Engineer: The target is an HPr family phosphocarrier protein from uncultured Oscillibacter sp.

Target sequence: MKTLQTRTVTVTIAEHQLNQIAALFIQKANSFKSQLTVSQGDNSVNAKSLLGFLSLEPPQGSQVTLTADGPDEEEALQALAGMLG

Starting minibinder sequence: SNRRLELLRIIARIELGSARRFLRELERSSVDSGDIIRSVRRLIDELERVKRRLGRRESLTRREILRYARELDRIVIEIYDLKDEFEERARNS

Predicted starting complex, target first:
């Protein structure tokens, strides 16, 4: 049985850095082979997709959950979580 | 909104830089990559056009933002598929 790897992160990015970090996050997510999801509440979006991110606008100080499934899942979660908080 | 337009501009700029670096890597490589090089050059041309269009706008409608987001997503996915293909060829050469 395979357990999906997840990481919950409190978003602590300064407002003036939000767009730059989001762009770099998406680019970094695309460098991994794993399936990658960002979730907030009932909303889940593909971490590799700009279109998904435009529908998900987490407020400063809120929590998001990163989920990874694939050969580089642990490396992906470590890298991506570090970018958010 | 202006925030979403700025995000699109940043992504176009970052991905264009990344694509140009990948092209230089391809051109220096001994791996047989002529078809990949042609595809990356086409995608760079597409990214340059998107970047110019976004740079000329002061605002976008929601429909326009979503249209550019879909276009950028397609281009980025194609580039990463080509990077994966190149890496596979490099392992087998």
């Amino acid at each position: 049985m395979k357990t999906l790897q997840t990481r919950t992160v409190t978003v602590t990015i300064a407002e003036h850095q939000l767009n730059q970090i989001a762009a770099l996050f998406i680019q970094k997510a695309n460098s991994f082979k794993s399936q990658l999801t960002v979730s907030q509440g009932d909303n889940s979006v593909n971490a590799k997709s700009l279109l998904g991110f435009l529908s998900l606008e987490p407020p400063q100080g809120s929590q998001v959950t990163l989920t990874a499934d694939g050969p580089d899942e642990e490396e992906a979660l470590q890298a991506l979580a570090g970018m958010l908080g | 909104s202006n925030r979403r337009l700025e995000l699109l501009r940043i992504i176009a700029r970052i991905e264009l830089g990344s694509a140009r670096r990948f092209l230089r890597e391809l051109e220096r490589s001994s791996v047989d990559s002529g078809d990949i090089i042609r595809s990356v050059r086409r995608l760079i041309d597409e990214l340059e056009r998107v970047k110019r269009r976004l740079g000329r706008r002061e605002s976008l409608t929601r429909r326009e933002i979503l249209r550019y987001a879909r276009e950028l997503d397609r281009i980025v996915i194609e580039i990463y598929d080509l990077k994966d293909e190149f890496e596979e060829r490099a392992r087998n050469s």

Analyst: Every binding verdict is a prediction drawn from a modeled interface, so structures and outcomes alike are computed, not measured.

Engineer: What does the swap R49D do to the starting binder?

Analyst: Predicted binding is about the same. Binder position 49 lies on helix 2, and neither arginine nor aspartate keeps a contact with the target, which is probably why reversing the charge matters so little. The starting design remains the parent sequence.

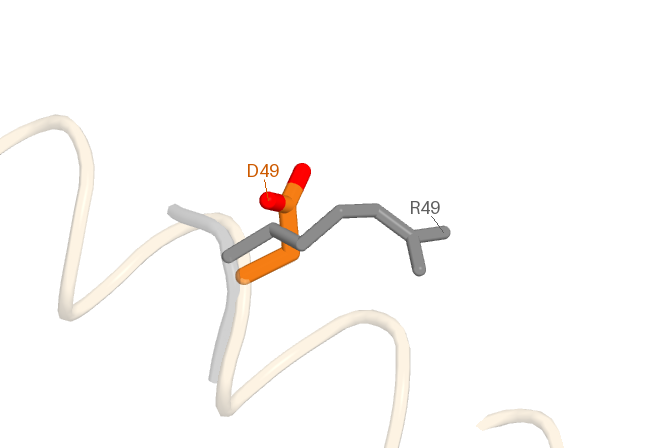
R49D, with no target residue near enough to draw; close-ups show the old side chain in gray, the new one in orange and target residues in blue. The close-ups each come from a single predicted structure, whose polar contacts are dashed; some don't hold up in repeat predictions, and the text doesn't count them.

Engineer: What about K83V/D84H, on helix 3?

Analyst: The pair is predicted to bind better and becomes the parent sequence. Binder position 83 has no lasting target contact either way, while His84 rests against target Lys33 in place of Asp84's salt bridge. Elsewhere, binder Glu15 gains contact with target Gln27. Binder Glu87 also loses its bridge to Lys33, and binder Arg91 brings a positive charge near that lysine, so the contacts don't readily explain the gain. Neither swap can be credited alone.

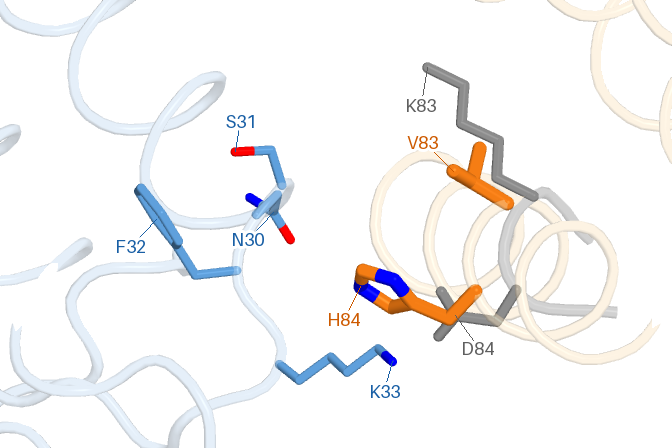
K83V/D84H with target Asn30, Ser31, Phe32 and Lys33.

Engineer: How does N2Q fare?

Analyst: Predicted affinity holds level. The swap lengthens a polar side chain at the start of helix 1, where neither version engages the target. The parent sequence keeps Asn2.

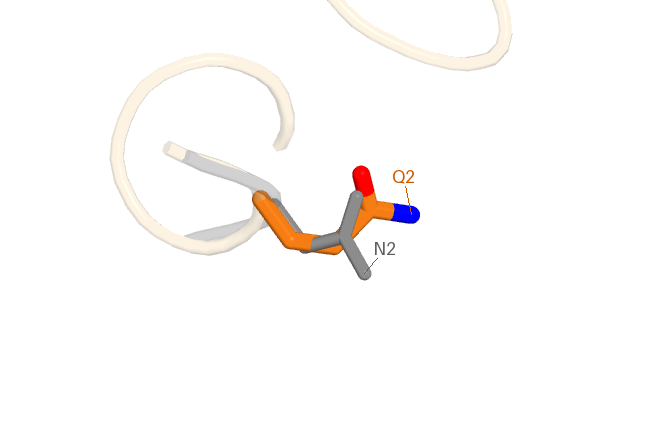
N2Q, with no target residue close enough to show.

Engineer: And D73Y?

Analyst: It is predicted to bind far worse and is dropped. On helix 3, Asp73 fits against target Ser49 and Leu50, hydrogen bonding to Ser49 and to the backbone of target Leu50 and Leu51. With tyrosine, the binder cannot be placed reliably. A compact carboxylate suits a cluster of hydroxyl and backbone NH groups, and a bulky ring probably cannot reproduce that fit.

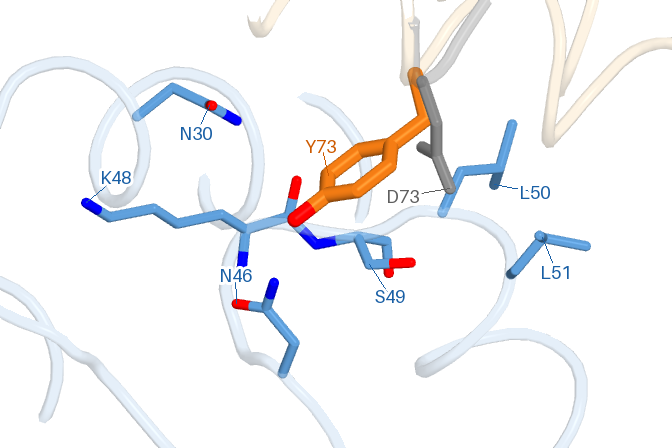
D73Y laid onto the earlier design's pose, with target Asn30, Asn46, Lys48, Ser49, Leu50 and Leu51.

Engineer: What comes of L66I?

Analyst: There is no real change in predicted binding. Leu66 on helix 3 only grazes target Leu51, whereas isoleucine settles against it. Both are hydrophobic and equal in size, and the closer contact seems to add little. Leu66 stays.

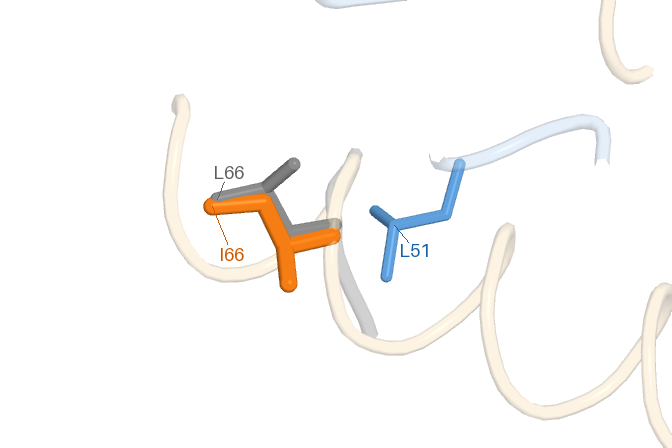
L66I beside target Leu51.

Engineer: What happens with I11F, on helix 1?

Analyst: Predicted affinity rises, and Phe11 joins the parent sequence. Ile11 touches target Ala23 and Leu50, and phenylalanine keeps both while also reaching target Ile26. The larger ring probably fills this hydrophobic patch more completely. The gain comes even though binder Ile10 loses contact with target Ala23, and binder Val76 with target Asn30.

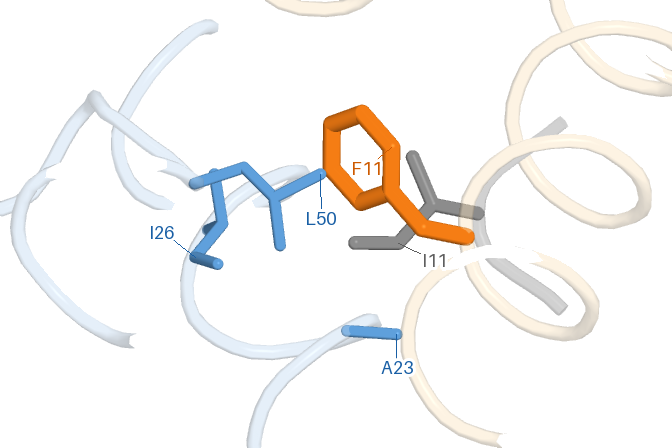
I11F with target Ala23, Ile26 and Leu50.

Engineer: How does the round with E6Y/L72A go?

Analyst: Predicted binding is much weaker, so neither swap is kept. Glu6 on helix 1 hydrogen bonds to target Asn19, which tyrosine merely brushes. Leu72 on helix 3 presses against target Leu50, which the short alanine hardly reaches. Losing the polar bond, the hydrophobic packing or both could be responsible.

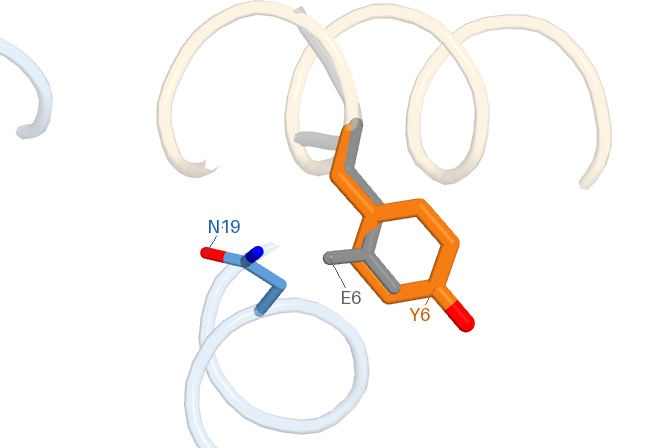
E6Y beside target Asn19.

Engineer: What about L8R/Y80T?

Analyst: This pair is predicted to weaken binding greatly and is set aside. In the parent sequence, Leu8 on helix 1 meets target Leu50, and Tyr80 on helix 3 lies against target Asn30 and Ser31. The variant has no dependable bound arrangement, so its contacts are unknown. Arginine plausibly puts a charge where a nonpolar group fits, and threonine may be too short to replace the ring.

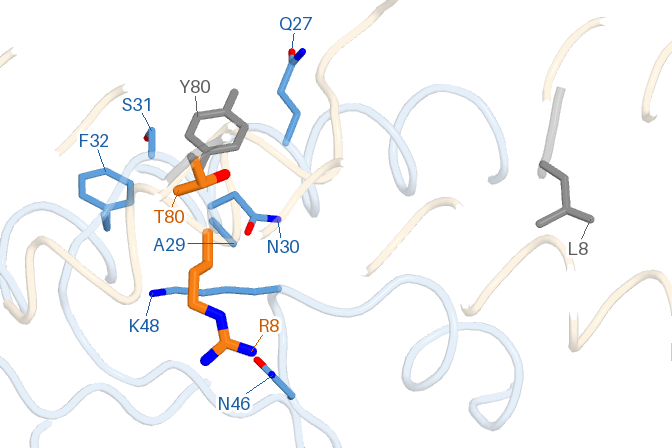
L8R/Y80T laid onto the earlier design's pose, with target Gln27, Ala29, Asn30, Ser31, Phe32, Asn46 and Lys48.

Engineer: What does I14L do?

Analyst: It is predicted to bind about as well as the parent sequence, which stays as it is. Ile14 on helix 1 contacts target Leu24, and leucine adds target Ala23 and Gln27. Touching more residues does not by itself raise predicted affinity.

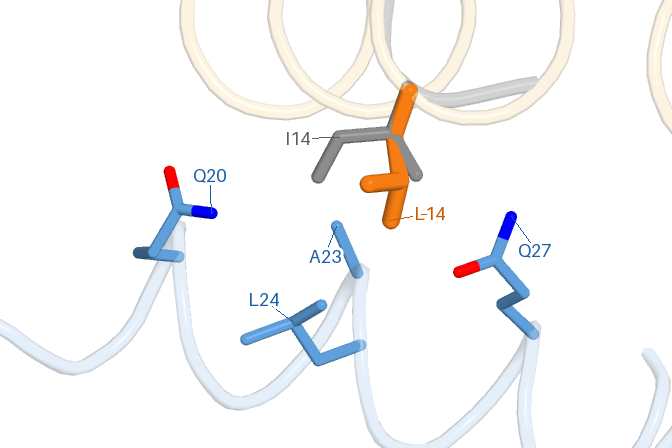
I14L with target Gln20, Ala23, Leu24 and Gln27.

Engineer: And L7Y/I77L?

Analyst: Predicted affinity falls sharply, and the pair is discarded. Leu7 on helix 1 nestles among target Asn19, Ala23 and Leu50, whereas tyrosine touches target Asn19 and Leu54. Position 77 on helix 3 stays marginal, skimming target Asn30 and, as leucine, Lys48 too. Binder Arg3 also loses its backbone hydrogen bond with Asn19, and binder Arg4 and Leu66 come away from target Leu54 and Leu51, respectively. Tyrosine may be too large for its slot, although this round doesn't isolate it.

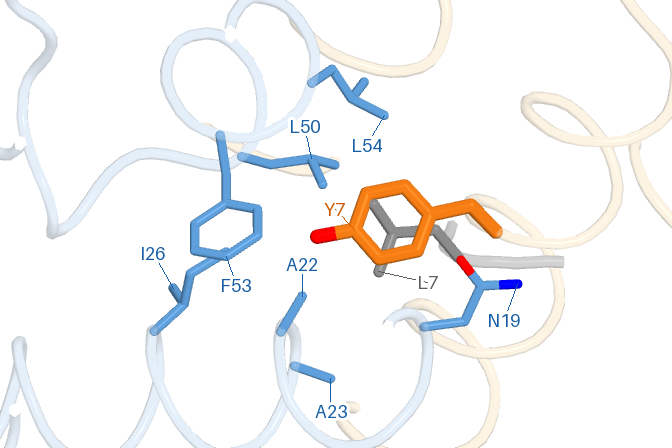
L7Y with target Asn19, Ala22, Ala23, Ile26, Leu50, Phe53 and Leu54.

Engineer: How does A69L/Y80T fare?

Analyst: It is predicted to bind much worse, so the parent sequence stands. Ala69 on helix 3 tucks against target Leu50 and Leu51, and binder Tyr80 covers target Asn30 and Ser31. No trustworthy placement emerges for the variant. Leucine may crowd a space suited to a methyl group. Y80T now appears in two large predicted losses, but always with another swap, so its share is uncertain.

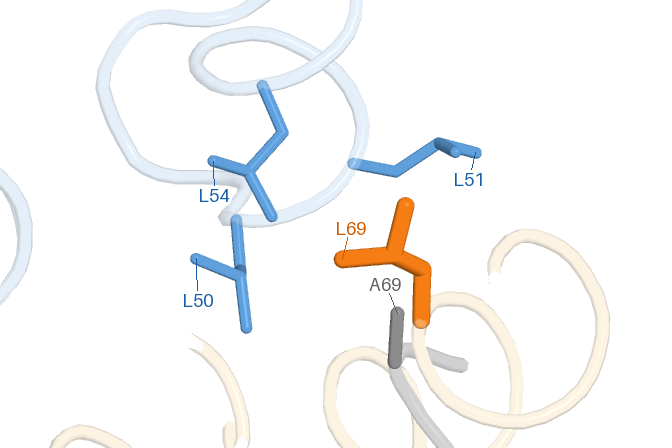
A69L with target Leu50, Leu51 and Leu54.

Engineer: What about R4K/E15Q, both on helix 1?

Analyst: Predicted binding is essentially unchanged, and neither is carried forward. Lysine leans on target Leu54 as arginine does, and glutamine keeps glutamate's contact with target Gln27. Binder Val76 regains target Asn30, but otherwise similar side chains seem to do similar jobs.

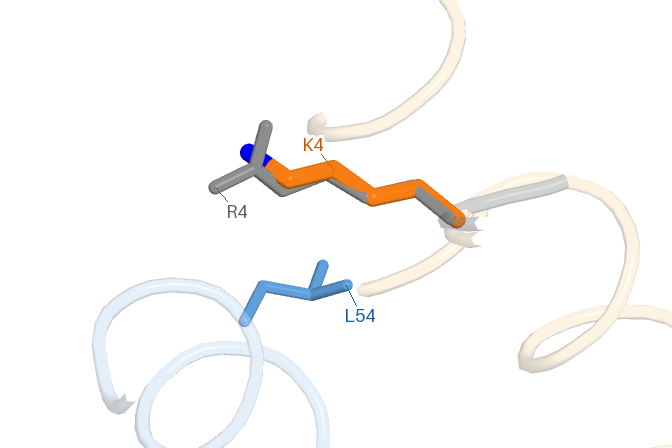
R4K beside target Leu54.

Engineer: What is the result of I10M/R70Q?

Analyst: Predicted binding is weaker, so the pair is left out. Ile10 on helix 1 contacts target Asn19 and Gln20, while methionine keeps only Gln20, and binder Leu7 loses target Ala23. On helix 3, Gln70 still meets target Leu51 as Arg70 does. That suggests looser packing along helix 1, though removing arginine's charge could also contribute.

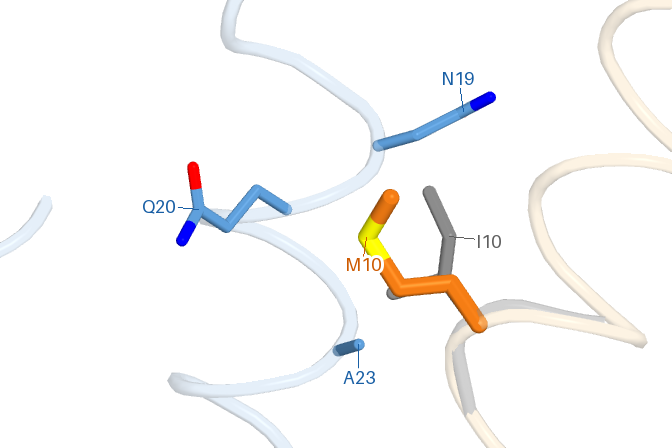
I10M with target Asn19, Gln20 and Ala23.

Engineer: And L8E/I65Q?

Analyst: Predicted affinity falls a long way, and both swaps are dropped. Binder Leu8 sits against target Leu50, and Ile65 on helix 3 against target Leu54. Neither replacement holds a target contact, the binder shifts position, and its Arg70 leaves target Leu51. Polar side chains are probably poor partners for this group of leucines.

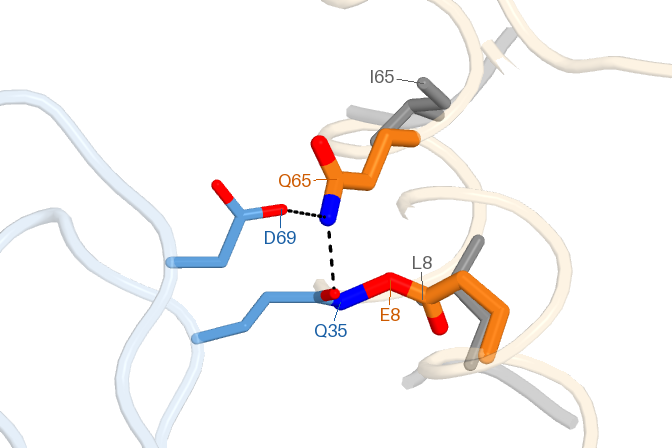
L8E/I65Q with the old binder laid onto the new pose, showing target Gln35 and Asp69.

Engineer: What happens with L8E/L66A?

Analyst: This variant is also predicted to bind far worse and is not kept. The parent sequence's Leu8 and Leu66 contact target Leu50 and Leu51, respectively, while the variant's placement is too uncertain to read. Burying glutamate is costly, and alanine offers less hydrophobic surface. Every round with a charge at binder position 8 has fared poorly, though each includes a second swap.

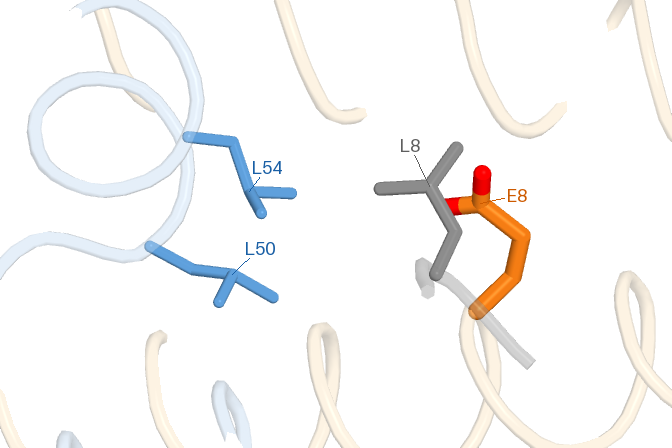
L8E with target Leu50 and Leu54.

Engineer: How about L8V/E15M?

Analyst: The pair is predicted to strengthen binding and enters the parent sequence. On helix 1, Val8 keeps leucine's contact with target Leu50 and adds target Leu54, while Met15 meets target Gln27 as glutamate does. Binder Leu7 gains target Ala22, and binder Ile10 and Ile14 both gain target Ala23. A smaller hydrophobic residue at 8 and an uncharged one at 15 may let the helix seat more snugly, but their effects can't be separated.

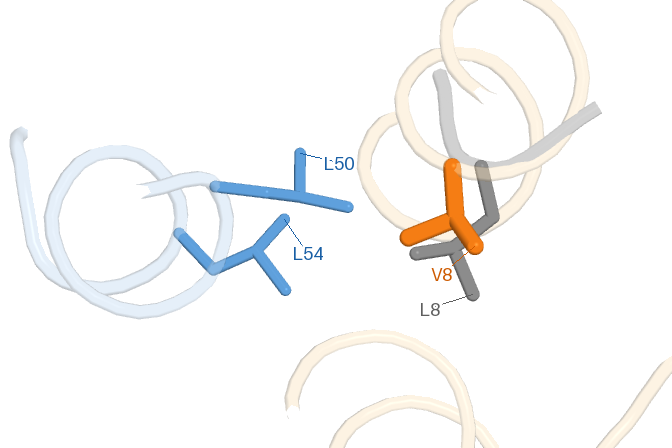
L8V with target Leu50 and Leu54.

Engineer: What does R4D/I14V do?

Analyst: Predicted affinity stays about where it is, so the parent sequence is retained. Binder Asp4 still touches target Leu54 but lacks arginine's hydrogen bond to that residue's backbone. Binder Val14 keeps target Leu24 and Gln27 and gives up Ala23. Those lost contacts appear dispensable, at least in this combination.

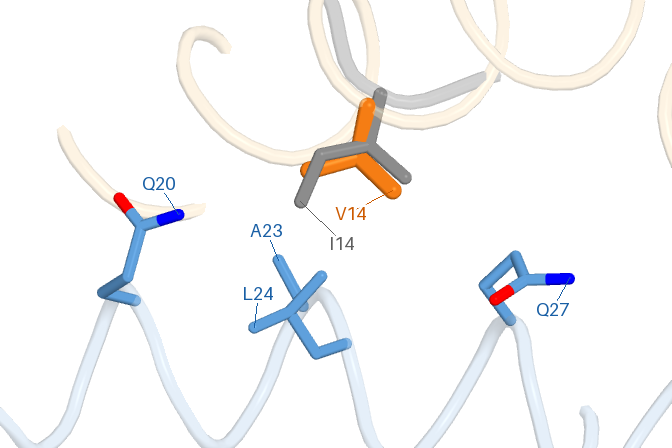
I14V with target Gln20, Ala23, Leu24 and Gln27.

Engineer: And R13A?

Analyst: Predicted binding is much the same, and Arg13 stays. This helix 1 arginine hydrogen bonds to target Gln20, whereas alanine makes no persistent contact. The bond may be worth little because water can satisfy the same polar groups.

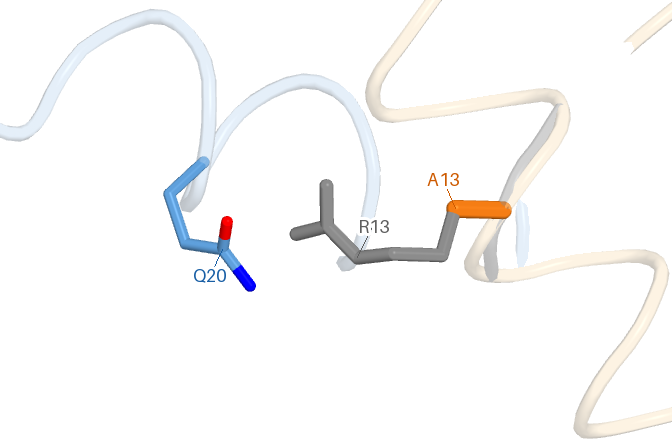
R13A with target Gln20.

Engineer: Which design is best overall?

Analyst: The one carrying L8V/I11F/E15M/K83V/D84H. It is predicted to bind far better than the starting design, and its interface is modeled with confidence.

Final sequence: SNRRLELVRIFARIMLGSARRFLRELERSSVDSGDIIRSVRRLIDELERVKRRLGRRESLTRREILRYARELDRIVIEIYDLVHEFEERARNS

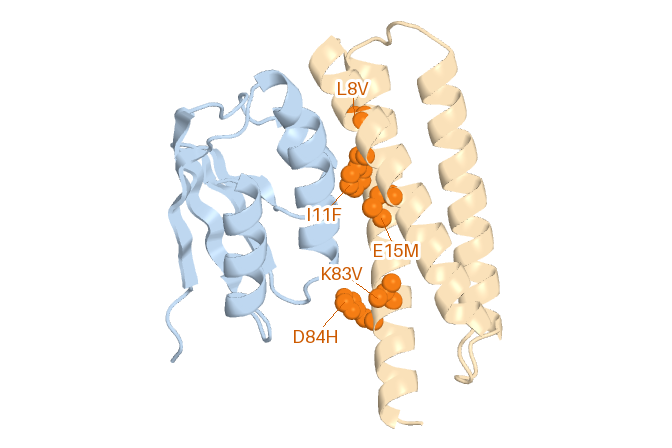
The whole final complex, with the target pale blue, the binder pale orange and side chains that differ from the start as orange spheres.

Engineer: So what does this target want from a binder?

Analyst: The predictions favor hydrophobic packing from helices 1 and 3 around target Leu50, extending to target Ala23, Ile26, Leu51 and Leu54. On helix 1, that means leucine at 7, a nonpolar residue such as valine at 8, isoleucine at 10 and phenylalanine at 11, the only gain traced to a single swap. On helix 3, it means a small Ala69 alongside Leu72, with leucine or isoleucine at 66.

The clearest polar requirement is binder Asp73, which hydrogen bonds to target Ser49 and the neighboring backbone. The predictions also favor keeping binder Tyr80 against target Asn30 and Ser31, Met15 together with Val8, and Val83 together with His84. Binder positions 2, 4, 13, 14 and 49 tolerate the swaps tried.

They argue against a bulky ring at binder position 73. Less certainly, since the evidence comes from paired swaps, they disfavor charge at 8, extra bulk at 7 or 69, tyrosine at 6, a polar residue at 65, shorter side chains at 66, 72 or 80, and I10M/R70Q.